Researcher: The target is a DUF5753 domain-containing protein from Dactylosporangium.

Target sequence: MRNFYESPELVVTMDHFVILRPAHVQYRLDFLEGVYVLQHPRSGRTRPAQEIRAQYGVHDVRLFHTSDRQTFGQVRRALIRALEWRAHYATSAEA

Starting binder: SERYAKAIWNYASKQSDIADKKGDPEARREAIKNFELLVKILPAFKSPIAKLFYQDSKSYLKDNQ

Computed backbone of the complex, before any changes:
Amino acid sequence: MRNFYESPELVVTMDHFVILRPAHVQYRLDFLEGVYVLQHPRSGRTRPAQEIRAQYGVHDVRLFHTSDRQTFGQVRRALIRALEWRAHYATSAEA
Amino acid sequence: SERYAKAIWNYASKQSDIADKKGDPEARREAIKNFELLVKILPAFKSPIAKLFYQDSKSYLKDNQ
């Protein structure tokens, strides 16, 4: 079983973006559209938080957020790897 | 080609992971160099994944330059 990212709070698999805490929520990667980053405005000396957001059905949902730039980059790139892998795999399977 | 851009992104992404894990300044510089290249070439591609690579590349450079 291969996961692109694992932590106590979050798992990115080949098929799902899974939030484990505070409550278990699964997002199918197939249904995510328009994935984007929302960067909060800087306020004083604190490092602004960043969010990963996407359309999921009719809703704009927040998939992940943190002010830790390393963790944010790791999660974001893991999501991109999963989406890229699916695009290639789906193309190969249909051929 | 888009395949070439994907390979560069994967390489830069791996270098950023090494830099994060090991605090390796050479890996960070290598990641930055390749994300800079990606920002130049990715706008030519229209696929959803190429747009994600582009956004990620810009974001990384903003955070690390």
């Amino acid at each position: 079983m291969r996961n692109f990212y694992e932590s106590p709070e979050l798992v990115v698999t080949m098929d799902h973006f899974v939030i484990l805490r505070p409550a278990h929520v699964q997002y199918r990667l197939d249904f995510l559209e328009g994935v984007y980053v929302l960067q909060h405005p800087r306020s004083g000396r604190t490092r602004p938080a960043q969010e990963i957001r996407a359309q999921y059905g009719v809703h704009d949902v927040r998939l992940f957020h943190t002010s830790d730039r390393q963790t944010f980059g790791q999660v974001r790139r893991a999501l991109i790897r999963a989406l890229e892998w699916r695009a290639h795999y789906a193309t190969s399977a249909e051929a | 080609s888009e395949r070439y851009a994907k390979a560069i992104w994967n390489y830069a992404s791996k270098q950023s992971d090494i830099a994060d894990k090991k605090g390796d300044p050479e890996a960070r510089r290598e990641a930055i160099k390749n994300f800079e290249l990606l920002v130049k070439i990715l706008p030519a591609f229209k696929s959803p994944i190429a747009k994600l690579f582009y956004q990620d590349s810009k974001s990384y450079l903003k955070d690390n330059q």

Modeller: All structures and binding outcomes here are computed predictions, not measurements.

Researcher: Take the binder's serine 13 to glutamine, glutamine 55 to alanine and lysine 62 to valine. Stronger binder, weaker binder or no change?

Modeller: Predicted to be far weaker, with no reliable placement on the target. Ser13 and the backbone of Gln55 originally hydrogen-bond to target Arg81 and Arg76 respectively, while Lys62 grazes target Gln39. No single mutation can be blamed.

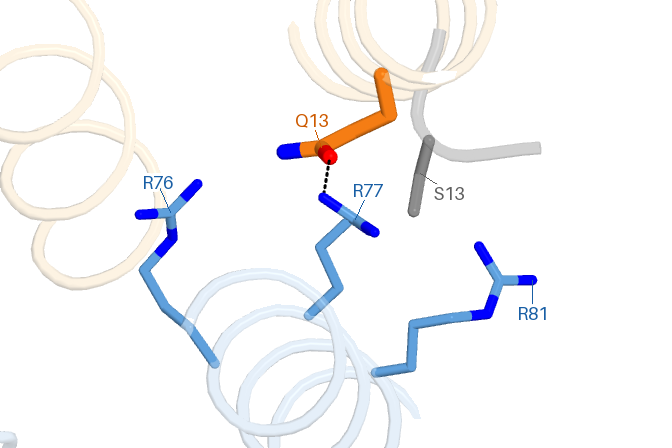
Serine 13 to glutamine (old side chain gray, new orange), with target Arg76, Arg77 and Arg81 in blue. Here and below, any dashes link polar atoms that lie close in one sampled model; the description keeps to bonds found in a majority of the models.

Researcher: Is the serine 16 to arginine variant better than the working design?

Modeller: No, it is a much poorer predicted binder. Ser16, on helix 1, hydrogen-bonds to target Arg77. The variant's position is uncertain, but a long, positive side chain would plausibly crowd and repel that arginine.

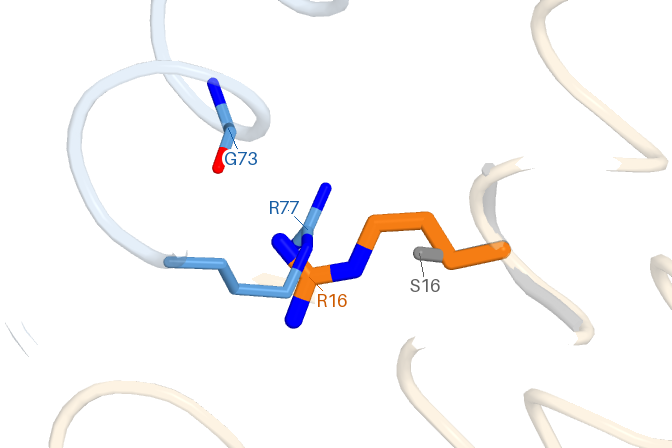
Serine 16 to arginine, overlaid on the earlier pose, with target Gly73 and Arg77.

Researcher: Does combining tryptophan 9 to leucine, serine 13 to tyrosine and serine 16 to aspartate strengthen the hold?

Modeller: No, predicted binding gets far weaker, leaving no dependable pose. Trp9 normally lies against target Arg77, Ile80 and Arg81. Its broad ring and two hydrogen-bonding serines go at once, so their effects are inseparable.

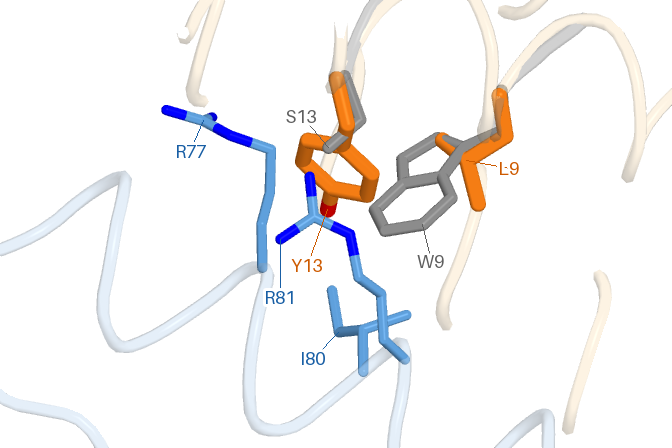
Tryptophan 9 to leucine and serine 13 to tyrosine, overlaid on the earlier pose, with target Arg77, Ile80 and Arg81.

Researcher: Where does aspartate 56 to asparagine fall: stronger, weaker or unchanged?

Modeller: Far weaker in the prediction, with its contacts unresolved. Asp56, on helix 3, forms salt bridges with target Arg76 and Arg77 and packs against both and Ile80. Asparagine is similar in size but neutral, so the lost charge may be responsible.

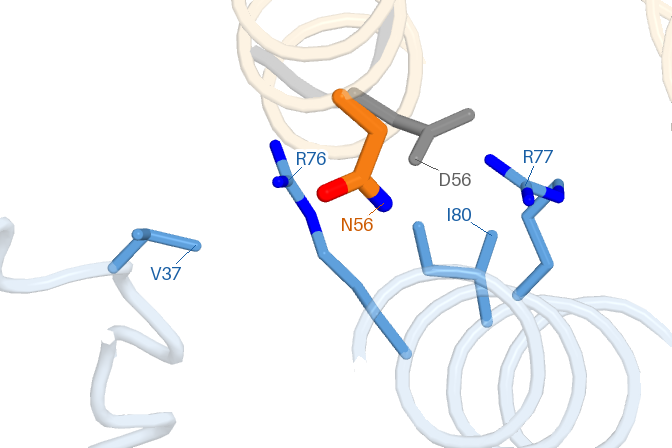
Aspartate 56 to asparagine, overlaid on the earlier pose, with target Arg76, Arg77 and Ile80.

Researcher: Does serine 13 to tyrosine alone make a better binder?

Modeller: No, a far poorer one is predicted, without a trustworthy pose. Tyrosine keeps a hydroxyl, but its ring probably carries it too far out to reproduce serine's hydrogen bond with target Arg81.

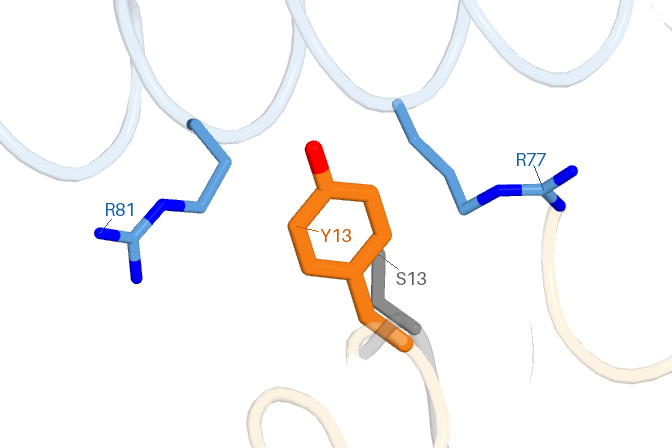
Serine 13 to tyrosine, with target Arg77 and Arg81.

Researcher: Do serine 13 to aspartate, aspartate 17 to asparagine and aspartate 63 to glutamate together tighten binding?

Modeller: No, computed binding weakens greatly, and the placement is unclear. In the working design, Ser13 and Asp17 both engage target Arg81, the latter through a salt bridge, while Asp63 pairs with target Arg69. Any of these mutations could upset that arrangement.

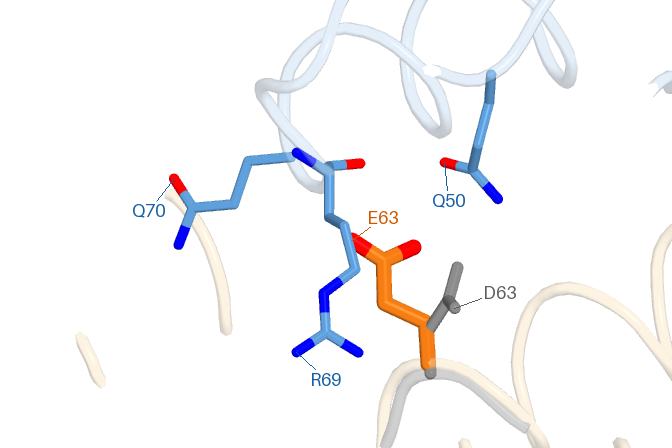
Aspartate 63 to glutamate, overlaid on the earlier pose, with target Gln50, Arg69 and Gln70.

Researcher: How would you classify aspartate 56 to methionine?

Modeller: As a far weaker predicted binder, with no settled pose. Methionine is longer and nonpolar, so it probably adds bulk beside target Arg76 and Arg77 while offering nothing to their charges.

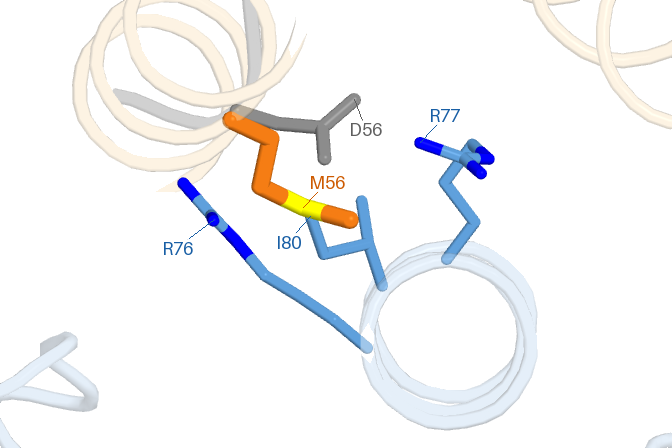
Aspartate 56 to methionine, overlaid on the earlier pose, with target Arg76, Arg77 and Ile80.

Researcher: Is serine 13 to aspartate by itself an improvement?

Modeller: No, it is expected to bind much more poorly. An acid near target Arg81 sounds attractive, yet no credible pose emerges. Serine's size and hydrogen-bond geometry may matter more than opposite charge.

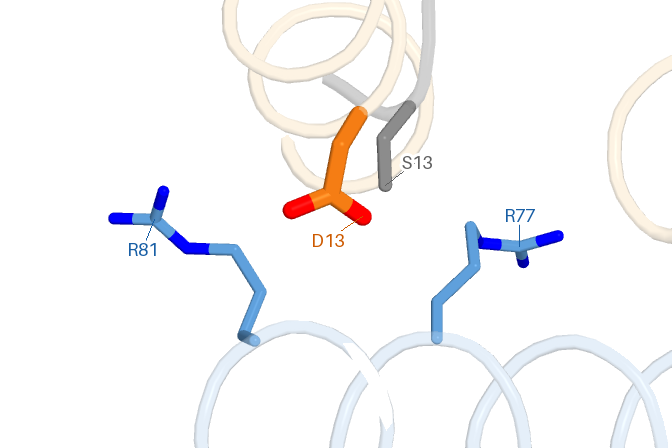
Serine 13 to aspartate, with target Arg77 and Arg81.

Researcher: Does serine 13 to leucine strengthen the grip?

Modeller: No, modelled binding falls sharply, and the new contacts are uncertain. Leucine's side chain cannot hydrogen-bond to target Arg81. Like tyrosine and aspartate, it is also larger than serine, which suggests limited room.

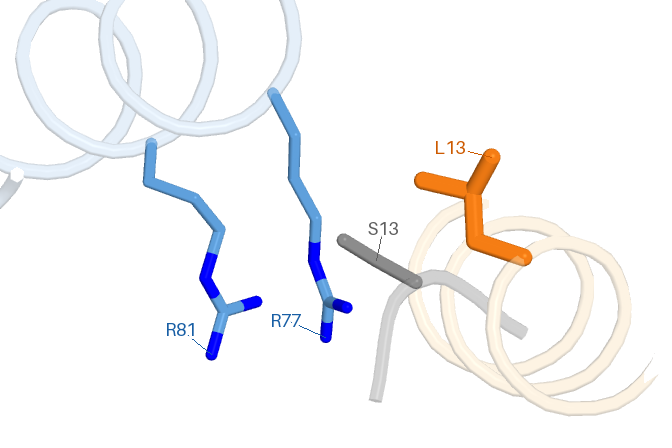
Serine 13 to leucine, with target Arg77 and Arg81.

Researcher: Stronger, weaker or the same for aspartate 56 to tryptophan?

Modeller: Far weaker by prediction, with no reliable docking. The salt bridges to target Arg76 and Arg77 become impossible, and the large ring may not fit beside them.

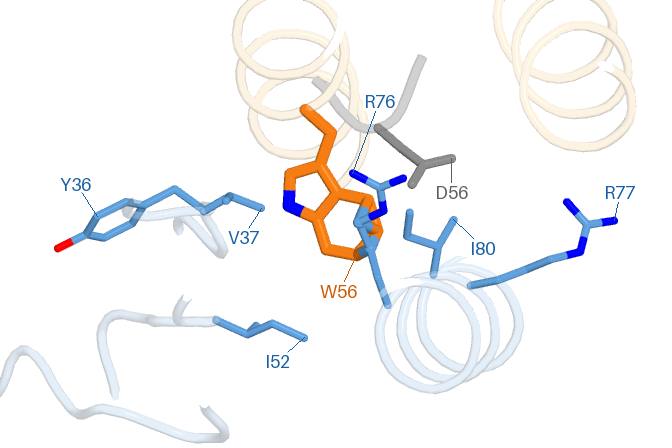
Aspartate 56 to tryptophan, with target residues including Arg76, Arg77 and Ile80.

Researcher: Does aspartate 20 to tryptophan beat the working design?

Modeller: No, it is a poorer predicted binder, so the starting sequence remains the working design. This helix 1 position trades packing against target Gln70 for Gln74. Binder Ile49 also loses contact with target Leu83, and binder Ser59 its hydrogen bond to target Arg76, suggesting that the ring shifts the binder.

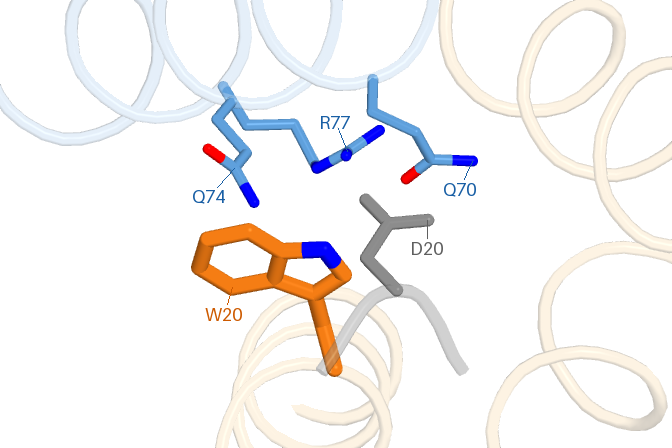
Aspartate 20 to tryptophan, with target Gln70, Gln74 and Arg77.

Researcher: Does asparagine 10 to isoleucine help the binder hold on?

Modeller: Yes, predicted binding strengthens, and this becomes the working design. Asn10, on helix 1, has no consistent target contact, whereas Ile10 just brushes target Glu84. Binder Ser59 loses its hydrogen bond to target Arg76, and binder Asp63 its salt bridge to target Arg69. These contacts don't explain the gain.

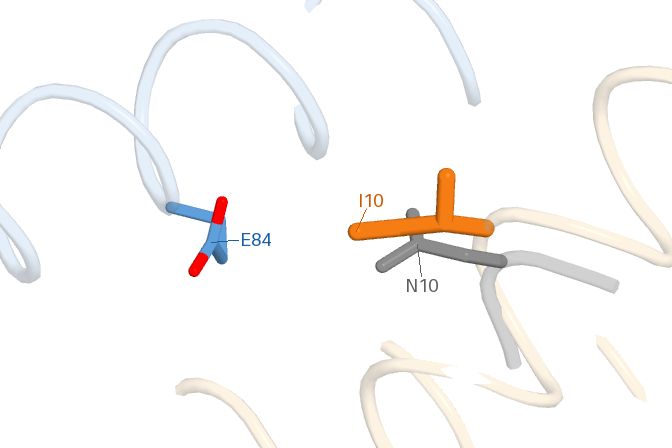
Asparagine 10 to isoleucine, with target Glu84.

Researcher: On that background, is aspartate 20 to serine stronger, weaker or unchanged?

Modeller: Weaker, as modelled. Asp20 now rests against target Gln70 and hydrogen-bonds to target Gln74. Serine keeps only the hydrogen bond, so aspartate's reach or charge may be useful.

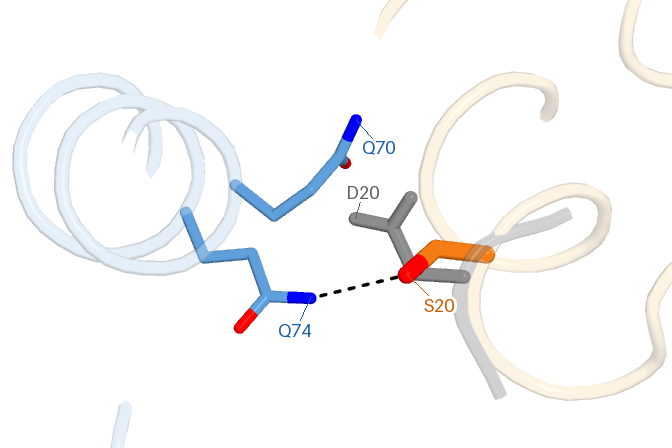
Aspartate 20 to serine, with target Gln70 and Gln74.

Researcher: Is the aspartate 56 to serine variant a better binder?

Modeller: Yes, it is predicted to be better, and Ser56 joins Ile10 in the working design. Just before this mutation, Asp56 packs against target Arg77 and Ile80, with a salt bridge only to Arg77. Serine lies against target Arg76 instead. Binder Asp20 gains packing with target Gln74 and a salt bridge to Arg77, while binder Ser59 regains its hydrogen bond to Arg76.

Perhaps a small side chain lets the neighbours settle, whereas a larger one needs a negative charge to be tolerated. However, the asparagine, methionine and tryptophan variants lack Ile10, so the comparison is imperfect.

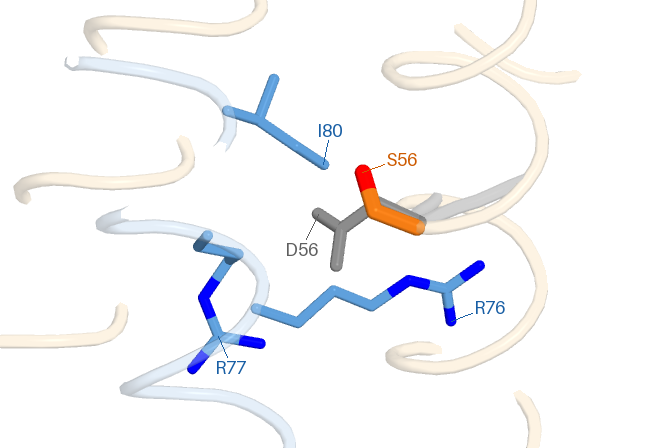
Aspartate 56 to serine, with target Arg76, Arg77 and Ile80.

Researcher: Do isoleucine 10 to alanine, serine 13 to aspartate and tyrosine 60 to isoleucine strengthen binding?

Modeller: No, predicted binding is far weaker, with no convincing pose. In the working design, Ile10 skims target Glu84, Ser13 hydrogen-bonds to target Arg81, and Tyr60 leans on target Arg77. Asp13 is a suspect, given its earlier result alone, but the others may contribute.

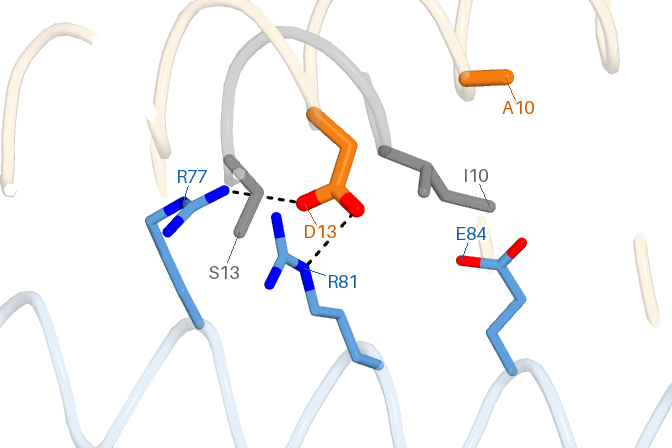
Serine 13 to aspartate and isoleucine 10 to alanine, with target Arg77, Arg81 and Glu84.

Researcher: Which way does tryptophan 9 to glutamate go, if either?

Modeller: Toward far weaker predicted binding and an uncertain placement. Glutamate could complement target Arg77 and Arg81 in charge, but probably cannot replace the ring's broad packing against them and Ile80.

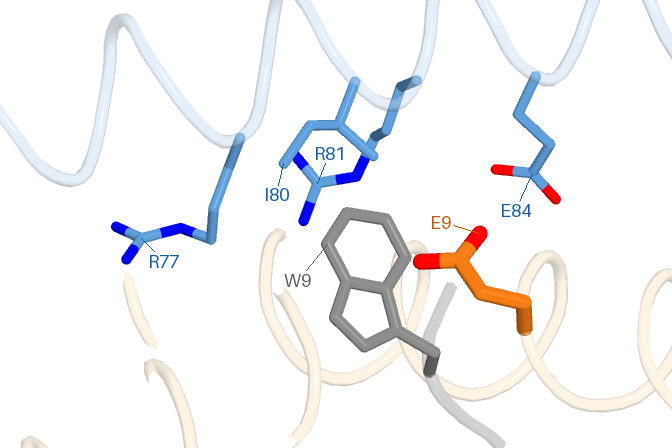
Tryptophan 9 to glutamate, with target Arg77, Ile80, Arg81 and Glu84.

Researcher: Is a variant with tyrosine 4 to threonine, leucine 38 to alanine and isoleucine 49 to leucine better than the working design?

Modeller: Yes, it is the better predicted binder, and all three mutations are kept. Positions 4 and 38, on helices 1 and 2, make no persistent target contact before or after. Leu49, on helix 3, packs against target Leu83 and Glu84 as isoleucine does, and binder Ile10 now sits more fully against Glu84. That packing may help, but no mutation can be credited individually.

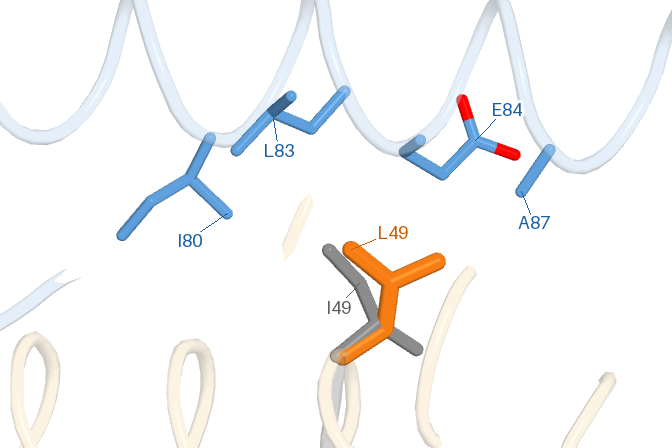
Isoleucine 49 to leucine, with target Ile80, Leu83, Glu84 and Ala87.

Researcher: Which design is best overall?

Modeller: The one carrying Thr4, Ile10, Ala38, Leu49 and Ser56. It is predicted to bind far better than the start, with a confidently modelled interface.

Final binder: SERTAKAIWIYASKQSDIADKKGDPEARREAIKNFELAVKILPAFKSPLAKLFYQSSKSYLKDNQ

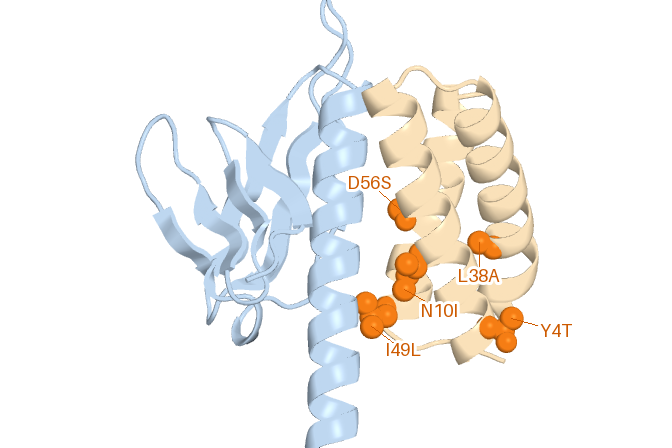
The final complex, with the target pale blue, the binder pale orange and side chains that differ from the start as orange spheres.

Researcher: What does this target want from a binder?

Modeller: The predictions favor nonpolar packing and well-placed polar groups along its arginine-rich helical face. On binder helix 1, that means a broad aromatic Trp9 against target Arg77, Ile80 and Arg81, and nonpolar Ile10 beside target Glu84, which also pairs with binder Lys6. Small Ser13 and Ser16 hydrogen-bond to target Arg81 and Arg77 respectively. Acidic Asp17 pairs with target Arg81, and Asp20 meets target Gln70 and Gln74.

On helix 3, hydrophobic Leu49, Leu52 and Phe53 cover the target patch around Val35, Ile80 and Leu83. Small, polar Ser56 and Ser59 meet target Arg76, and Tyr60 rests on target Arg77. Several of these roles are inferred from contacts alone.

The predictions disfavor enlarging Ser13, putting arginine at 16, exchanging Trp9 for an acid, replacing Asp20 with serine or tryptophan, and placing neutral side chains larger than serine at 56. A nearby target arginine does not automatically call for an acid: at binder positions 13 and 56, serine is favored over aspartate.